The target is an adhesin from Methanobrevibacter sp., possibly a single domain of it: MTANSYTGFINTNRLYETIASVASFSFTSGKKYVMQVRGSAEIKIANAEFEVRNEKFEYDAGDDTIYIKTDGVGCTLTILEG

The starting antibody Fv, with heavy (H:) and light (L:) chains each numbered sequentially: VH: QVQLVQSGAEVKKPGESVKVSCKASGYTSTVHPLHWVRQAPGQGLEWMGWIIPQFGVIQYNEKFKGRVTITADKSTSTAYMELSSLRSEDTAVYYCAREGHGDEYWGQGTTVTVSS VL: DIQMTQSPSSLSASVGDRVTITCKASQNIYSYLAWYQQKPGKAPKLLISSASSLQSGVPSRFSGSGSGTDFTLTISSLQPEDFATYFCQQDWTGPWTFGQGTKVEIK

Backbone model:
């Protein structure tokens, strides 16, 4: 059973980890998601990288893996389908 | 050379919507952010949001949330900004701007006039 | 939202003058500040990113400095093509915000 939402504290300790693994969340290709970070993180999808700081962004899930990297403090990540 | 070409000027009435296009040509990439920025007559600049077209990664200025929709069509290298429920204070020049390879490129601007 | 305040709002100068424009952020933005030049009827042009990094093709008479909340754009020897309006912009966190501008006019 794959949940359509996630909210949780994560800490990758300055390493890129797949969001799927750290959140135990399965993205569905072709679906849209709203991603929110409380704290700071870097996001990587293939060769695109960007920082998020107490912000949210939309994401169209496809075949590429989405990664997150936190600092040593970690962040709260929220994922909502829609 | 990277070039951003925007759609032509628009005259609208309050309550209507406008959709501005921004077509990229030349040496371009869909993994870099494309921004929408507006400038009211005699005023400063106001950031509206950005998109990474390759992955549909979008961030909006919350001031415009609910009225602004930013989209892109990768097959035509064209981004769009649609602003709904127009008011007279939405009268402005709307710019698209793209980051890439250490440079930043701007469209020529699209004048949108909202008057009754 | 982070407010960006520029000083002065306008200034008059002669060719060859040293011009200094300041920008204050309402909170710490580290070095996440850009400077833009805009001429009438034209799109803005990025001059400086990350407070001090000069963009390709921008003359070396332009320089940027500062960090935290206080930033400065300097034109060491003003040229005729430098008469324009200058904006600062923070890109530390969204919404990304601009200063209200500084108009540099010929004396």
């Amino acid at each position: 059973m794959t949940a359509n939402s996630y909210t949780g504290f994560i800490n990758t300790n300055r390493l890129y980890e797949t969001i799927a693994s750290v959140a135990s969340f399965s993205f569905t290709s072709g679906k849209k998601y709203v991603m929110q970070v409380r704290g700071s993180a870097e996001i990587k999808i293939a060769n695109a990288e960007f920082e998020v700081r107490n912000e949210k962004f939309e994401y169209d899930a496809g075949d590429d893996t989405i990664y997150i990297k936190t600092d040593g403090v970690g962040c709260t990540l929220t994922i909502l389908e829609g | 050379q990277v070039q951003l070409v925007q759609s032509g000027a628009e005259v609208k009435k309050p309550g209507e919507s406008v959709k501005v296009s921004c077509k990229a040509s030349g040496y371009t990439s869909t993994v870099h952010p494309l921004h929408w920025v507006r400038q009211a007559p005699g005023q400063g600049l106001e950031w509206m949001g950005w998109i990474i077209p390759q992955f549909g990664v979008i961030q909006y200025n919350e001031k415009f949330k609910g009225r602004v929709t930013i989209t892109a069509d990768k097959s035509t290298s064209t981004a769009y900004m649609e602003l709904s429920s127009l008011r007279s204070e939405d009268t402005a020049v709307y710019y698209c701007a793209r980051e890439g390879h250490g440079d930043e490129y701007w469209g020529q601007g699209t004048t949108v006039t909202v008057s009754s | 939202d982070i407010q960006m305040t520029q000083s002065p709002s306008s200034l008059s100068a002669s060719v060859g003058d040293r011009v200094t424009i300041t920008c204050k952020a309402s909170q710490n933005i580290y070095s996440y500040l850009a400077w833009y030049q805009q001429k009438p009827g034209k799109a803005p042009k990025l001059l400086i990113s990350s407070a001090s990094s000069l963009q390709s093709g921008v003359p070396s008479r332009f320089s940027g400095s500062g960090s935290g909340t206080d930033f400065t754009l300097t034109i060491s020897s003003l040229q005729p093509e430098d008469f324009a309006t200058y904006f600062c912009q923070q890109d530390w966190t969204g919404p990304w915000t601009f200063g209200q501008g500084t108009k540099v006019e010929i004396k």

Nothing was tested at the bench; all structures and binding effects here are a model's predictions.

The first step was L:G94D in CDR-L3, where the glycine backbone hydrogen-bonded to target E55. The variant was predicted to bind far worse than the starting design, which remained the incumbent. It could not be placed reliably on the target. Aspartate probably brought unwelcome bulk and negative charge next to the glutamate.

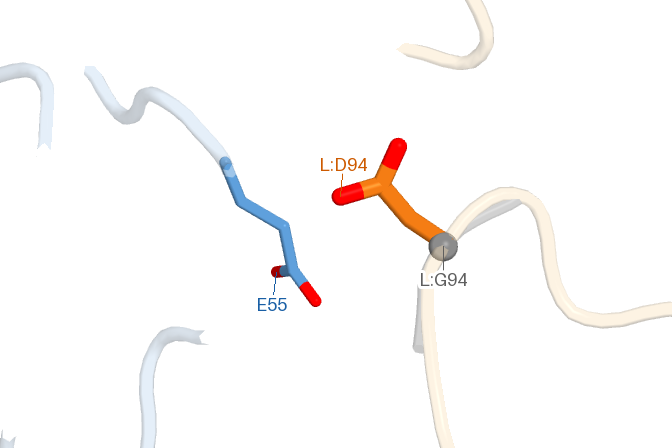
L:G94D overlaid on the earlier pose near target E55, with the old side chain gray, the new one orange and target residues blue. Throughout, dashed lines are the polar contacts of just the one model drawn; the text counts only contacts that most of the models share.

Next came H:W50K in CDR-H2, replacing a tryptophan that rested against target F50. This was expected to hurt badly, and no dependable binding mode emerged. A thin, charged lysine is presumably a poor substitute for a broad ring against phenylalanine.

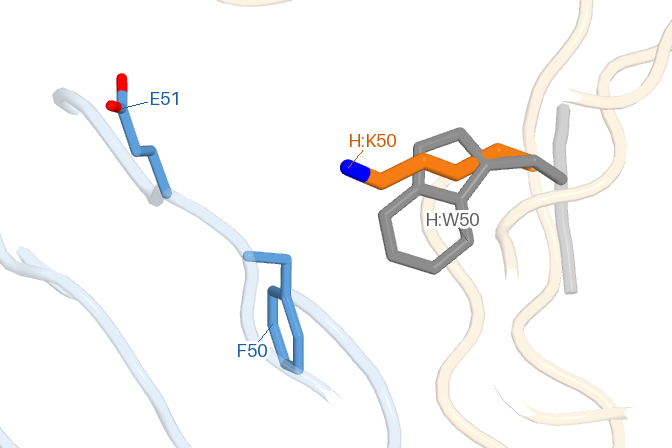
H:W50K with target F50 and E51.

In CDR-L1, L:Y32V removed a tyrosine that hydrogen-bonded to target R53. Predicted binding was much worse, with the arrangement of the complex left uncertain. Valine has neither the hydroxyl nor the ring's reach, and either loss could have mattered.

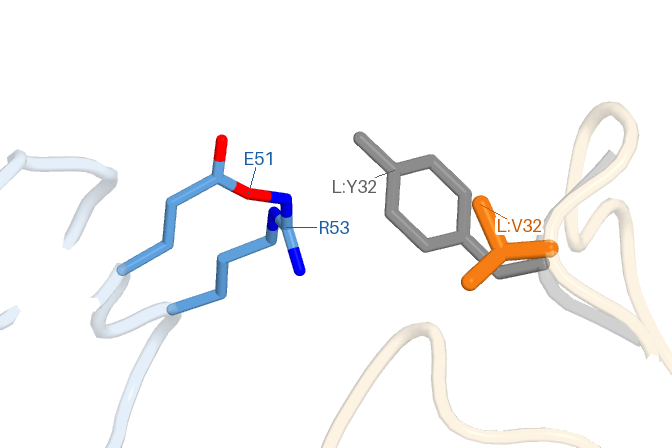
L:Y32V overlaid on the earlier pose near target E51 and R53.

H:V57R changed a CDR-H2 valine that nestled against target F50 and F57. It was expected to hurt severely, and the model found no convincing fit. A long, charged arginine likely could not be accommodated against those aromatic rings.

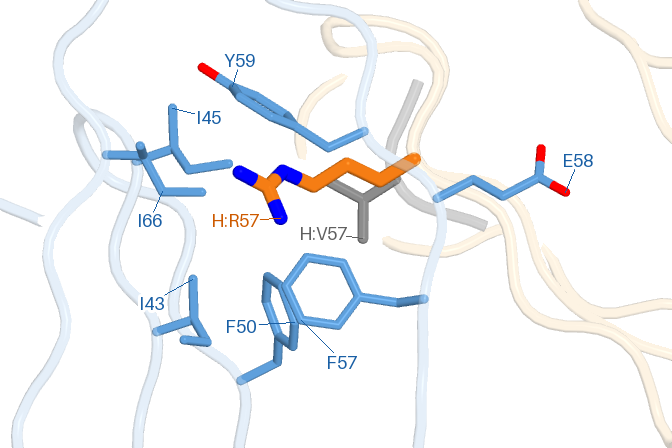
H:V57R overlaid on the earlier pose among target residues including I45, F50 and F57.

L:W92F altered a CDR-L3 tryptophan that lay against target R53 and hydrogen-bonded to it through the backbone. Predicted binding was about the same, so the incumbent stayed. Phenylalanine preserved both interactions, although L:T93 lost its hydrogen bond to target E55. The smaller ring apparently covered the arginine well enough.

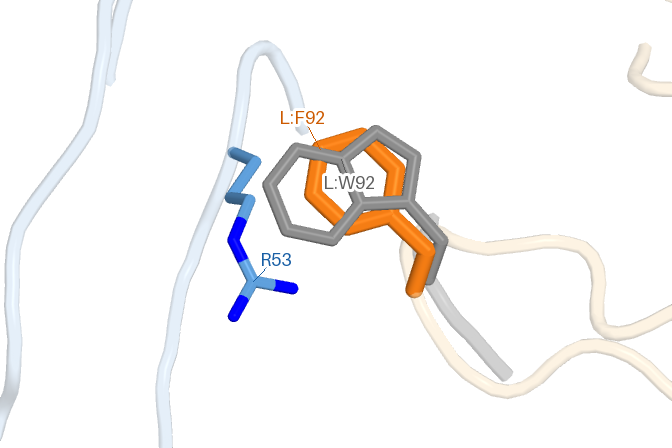
L:W92F beside target R53.

Next door, L:T93P replaced a threonine that hydrogen-bonded to target E55 and the backbone of target R53. The variant was predicted to bind far worse and had no trustworthy placement. Proline lacks both a hydroxyl and a backbone NH, and it may also have distorted the loop.

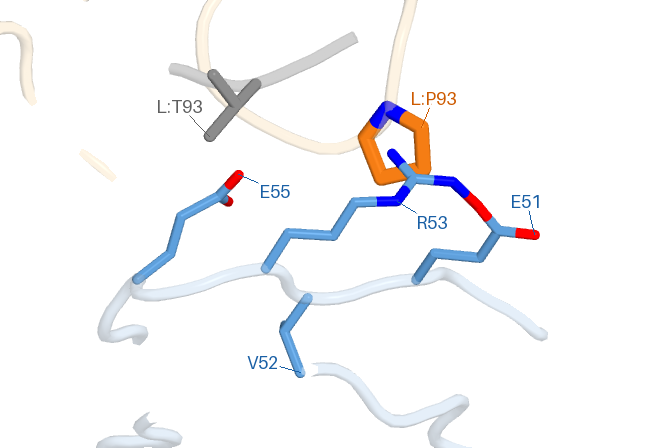
L:T93P overlaid on the earlier pose near target E51, V52, R53 and E55.

The step after that, L:W96R, changed a CDR-L3 tryptophan with no consistent target contact. It was expected to help, and the variant became the incumbent. Arginine formed a salt bridge with target E55, which probably outweighed its closeness to the positive target R53.

The surrounding contacts shifted too. H:G56 took over from H:F55 in backbone bonding to target D60, H:F55 reached target A46, and H:Q59 bonded to the backbone of target K56. The hydrogen bonds from L:Y32 to target R53 and from L:T93 to target E55 disappeared.

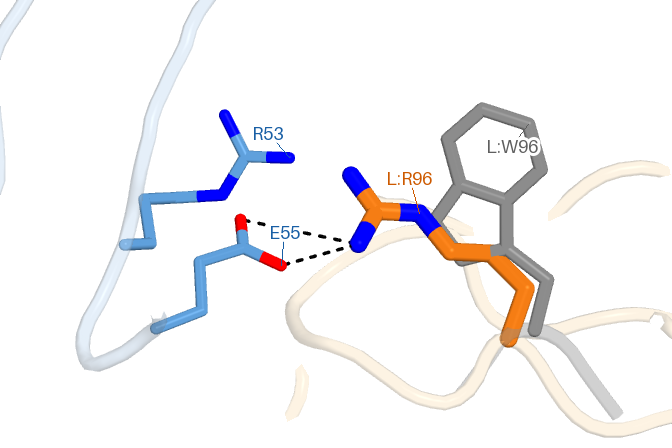
L:W96R with target R53 and E55.

With L:R96 in place, H:I58V shortened a CDR-H2 residue whose backbone paired with that of target E58. No real change in binding was predicted, and the replacement was not kept. Valine made the same main-chain hydrogen bond, so the missing methyl group seemed to matter little.

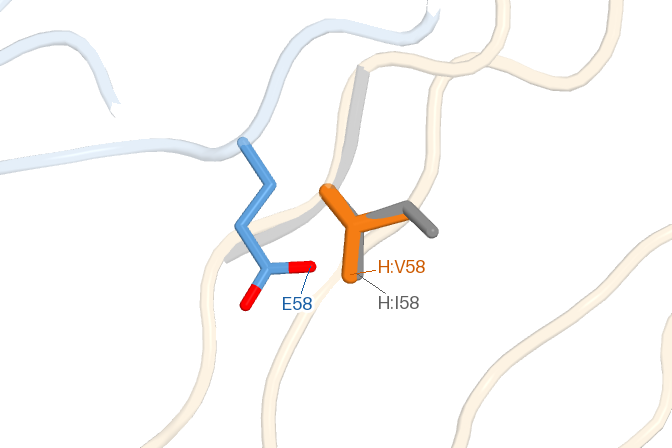
H:I58V beside target E58.

L:G94Y returned to the glycine whose backbone bonded to target E55. It was expected to hurt greatly, and the complex could not be modelled with confidence. Since tyrosine is neutral, charge alone could not explain this position's sensitivity; crowding or a need for glycine's backbone freedom seemed likelier.

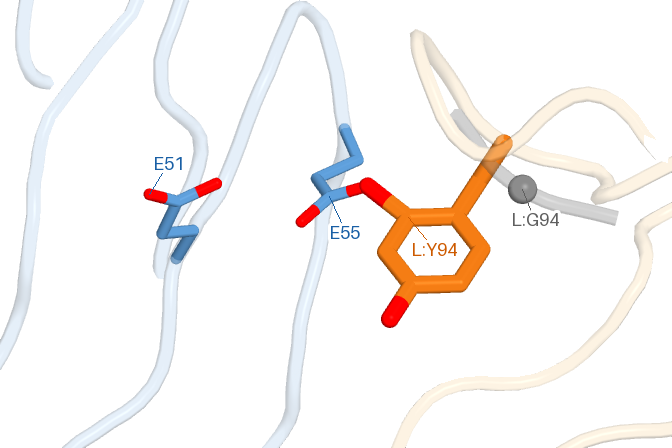
L:G94Y near target E51 and E55.

L:W92R put arginine in place of the ring lying against target R53. This variant was predicted to bind worse and was dropped. It retained the packing and backbone bond and added a hydrogen bond to target S40, while several heavy-chain contacts rearranged. Placing a positive charge beside target R53 plausibly cost more than the new bond returned.

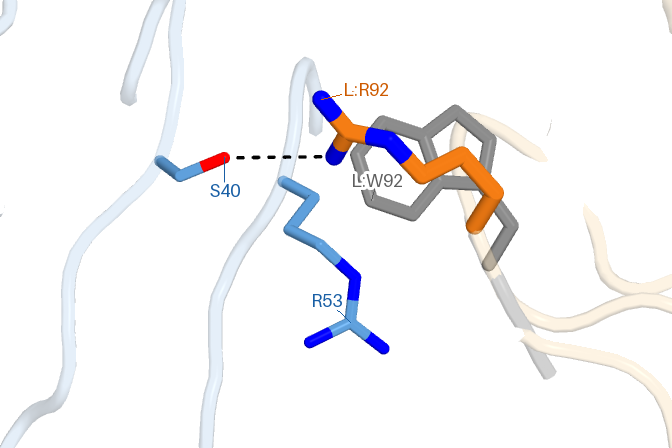
L:W92R with target S40 and R53.

Back in CDR-H2, H:I52D replaced an isoleucine that leaned on target F50. The replacement was expected to hurt and was set aside. The antibody adopted a different pose, with the aspartate forming a salt bridge to target R38 and touching and hydrogen-bonding to target N54. These polar contacts apparently did not make up for abandoning the original hydrophobic fit.

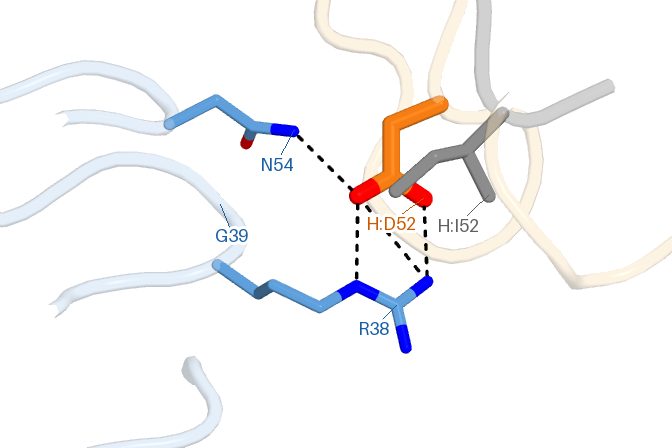
H:I52D with target R38, G39 and N54, the old binder overlaid on the new pose.

L:G94D was then tried with L:R96 present, again removing the glycine bonded to target E55. Predicted binding was once more far worse, with no reliable pose. The added positive charge in the loop evidently did not make aspartate acceptable.

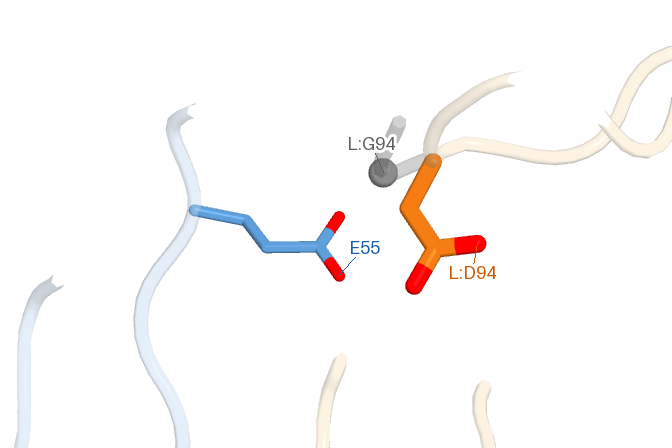
L:G94D near target E55.

L:D91S changed a CDR-L3 aspartate whose backbone hydrogen-bonded to target R53. It was expected to make little difference, and the incumbent stood. Serine only grazed the arginine and L:G94 lost its bond to target E55, but L:Y32 regained its bond to target R53. Those shifts may have roughly cancelled.

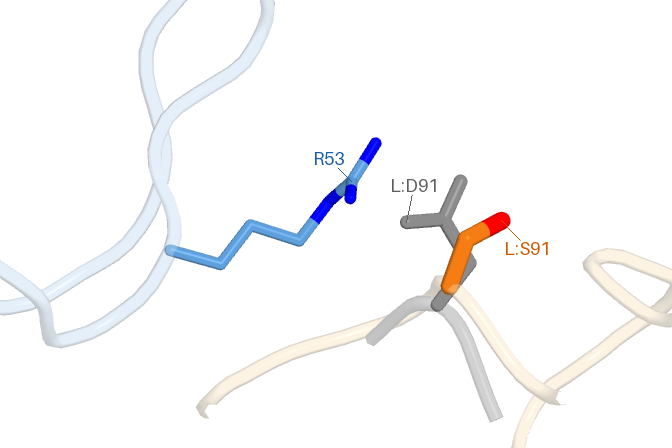
L:D91S beside target R53.

L:W92V swapped the tryptophan against target R53 for a small, branched side chain. The variant was predicted to bind far worse. Valine still touched the arginine and kept the backbone bond, but heavy-chain contacts with target A46, K56 and E58 were lost. Taken with the phenylalanine and arginine results, this suggested that the position needs a broad aromatic face over target R53.

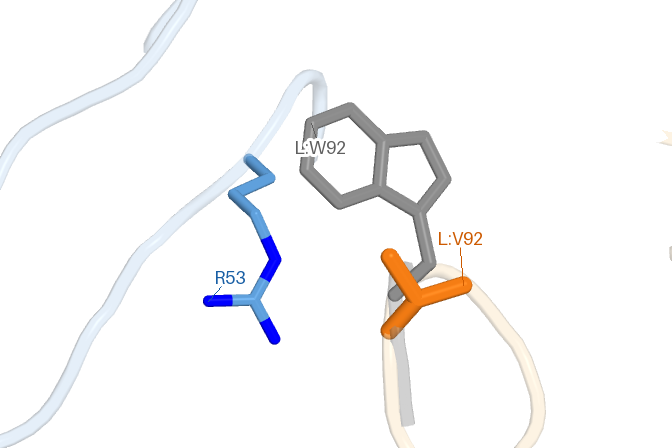
L:W92V beside target R53.

In CDR-H2, H:Q59L replaced a glutamine that hydrogen-bonded to target E55 and the backbone of target K56. It was predicted to bind better and joined L:W96R in the incumbent. Leucine packed against target E55, and L:Y32 recovered its bond to target R53. Meanwhile, H:Y60 lost contact with target E58, H:E62 its salt bridge to target K56, and L:G94 its bond to target E55. With L:R96 already pairing with the glutamate's charge, nonpolar contact here may have been worth more than hydrogen bonds, though the contacts alone did not settle it.

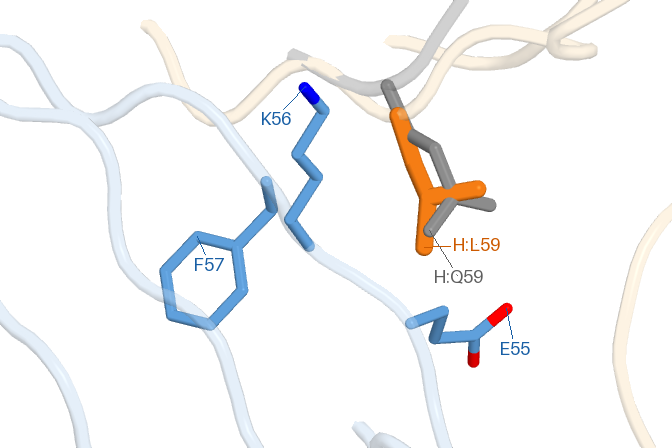
H:Q59L with target E55, K56 and F57.

By then L:G94 only brushed target R53 and E55, and the next step was L:G94I. This was expected to hurt heavily. Isoleucine packed against target E55 and bonded to it through the backbone, and H:L59 reached target F57, but L:D91 and L:T93 lost their hydrogen bonds to target R53. The added side chain probably disturbed the loop's hold on that arginine, consistent with the other replacements of this glycine.

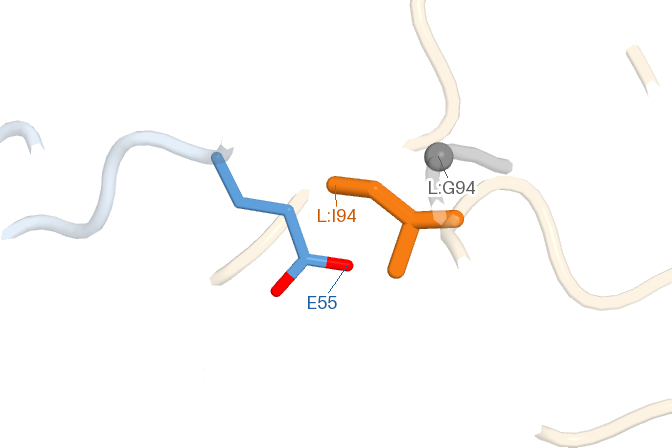
L:G94I beside target E55.

H:F55I changed a CDR-H2 phenylalanine that contacted target I45, A46, A48 and D64. The replacement was expected to help and was carried forward. Isoleucine kept target I45 and A48, gave up A46 and D64, and reached F50. H:L59 now touched target F57 and H:Y60 returned to target E58, while L:Y32 lost its hydrogen bond to target R53. The compact side chain likely sat more snugly in the hydrophobic patch.

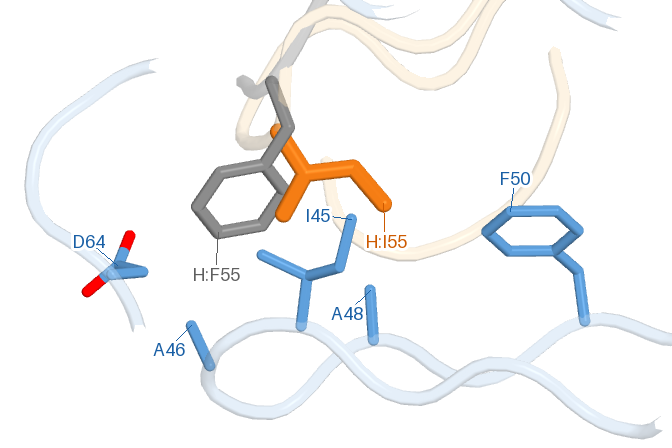
H:F55I among target I45, A46, A48, F50 and D64.

The best design overall was H:F55I/H:Q59L/L:W96R, which had a confidently modelled interface and was predicted to bind far better than the start: VH: QVQLVQSGAEVKKPGESVKVSCKASGYTSTVHPLHWVRQAPGQGLEWMGWIIPQIGVILYNEKFKGRVTITADKSTSTAYMELSSLRSEDTAVYYCAREGHGDEYWGQGTTVTVSS VL: DIQMTQSPSSLSASVGDRVTITCKASQNIYSYLAWYQQKPGKAPKLLISSASSLQSGVPSRFSGSGSGTDFTLTISSLQPEDFATYFCQQDWTGPRTFGQGTKVEIK

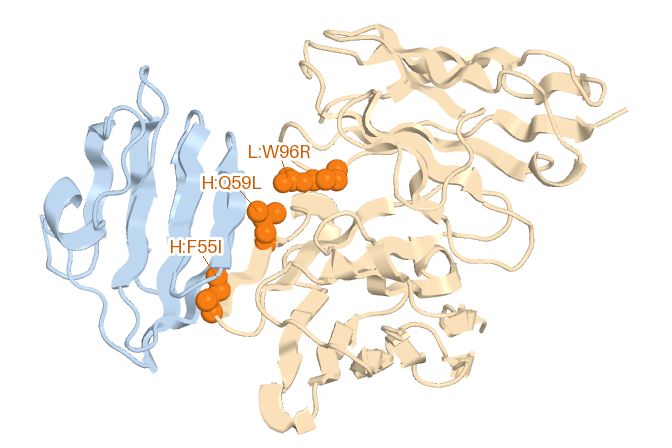
The final complex, with the target pale blue, the binder pale orange and the side chains that differ from the start as orange spheres.

For this target, the predictions favored nonpolar CDR-H2 side chains over target I45, A48, F50 and F57: tryptophan at H:50, isoleucine at H:52 and H:55, valine at H:57 and leucine at H:59. Beside them, the backbones of H:G56 and H:I58 paired with target D60 and E58, and either isoleucine or valine served at H:58.

On the light chain, they favored tyrosine at L:32, an aromatic ring at L:92 and threonine at L:93 around target R53, with glycine at L:94 and arginine at L:96 to pair with target E55. L:91 tolerated serine as well as aspartate.

The predictions argued against charges at H:50, H:52 or H:57, valine at L:32, arginine or valine at L:92, proline at L:93, and every side chain tried at L:94.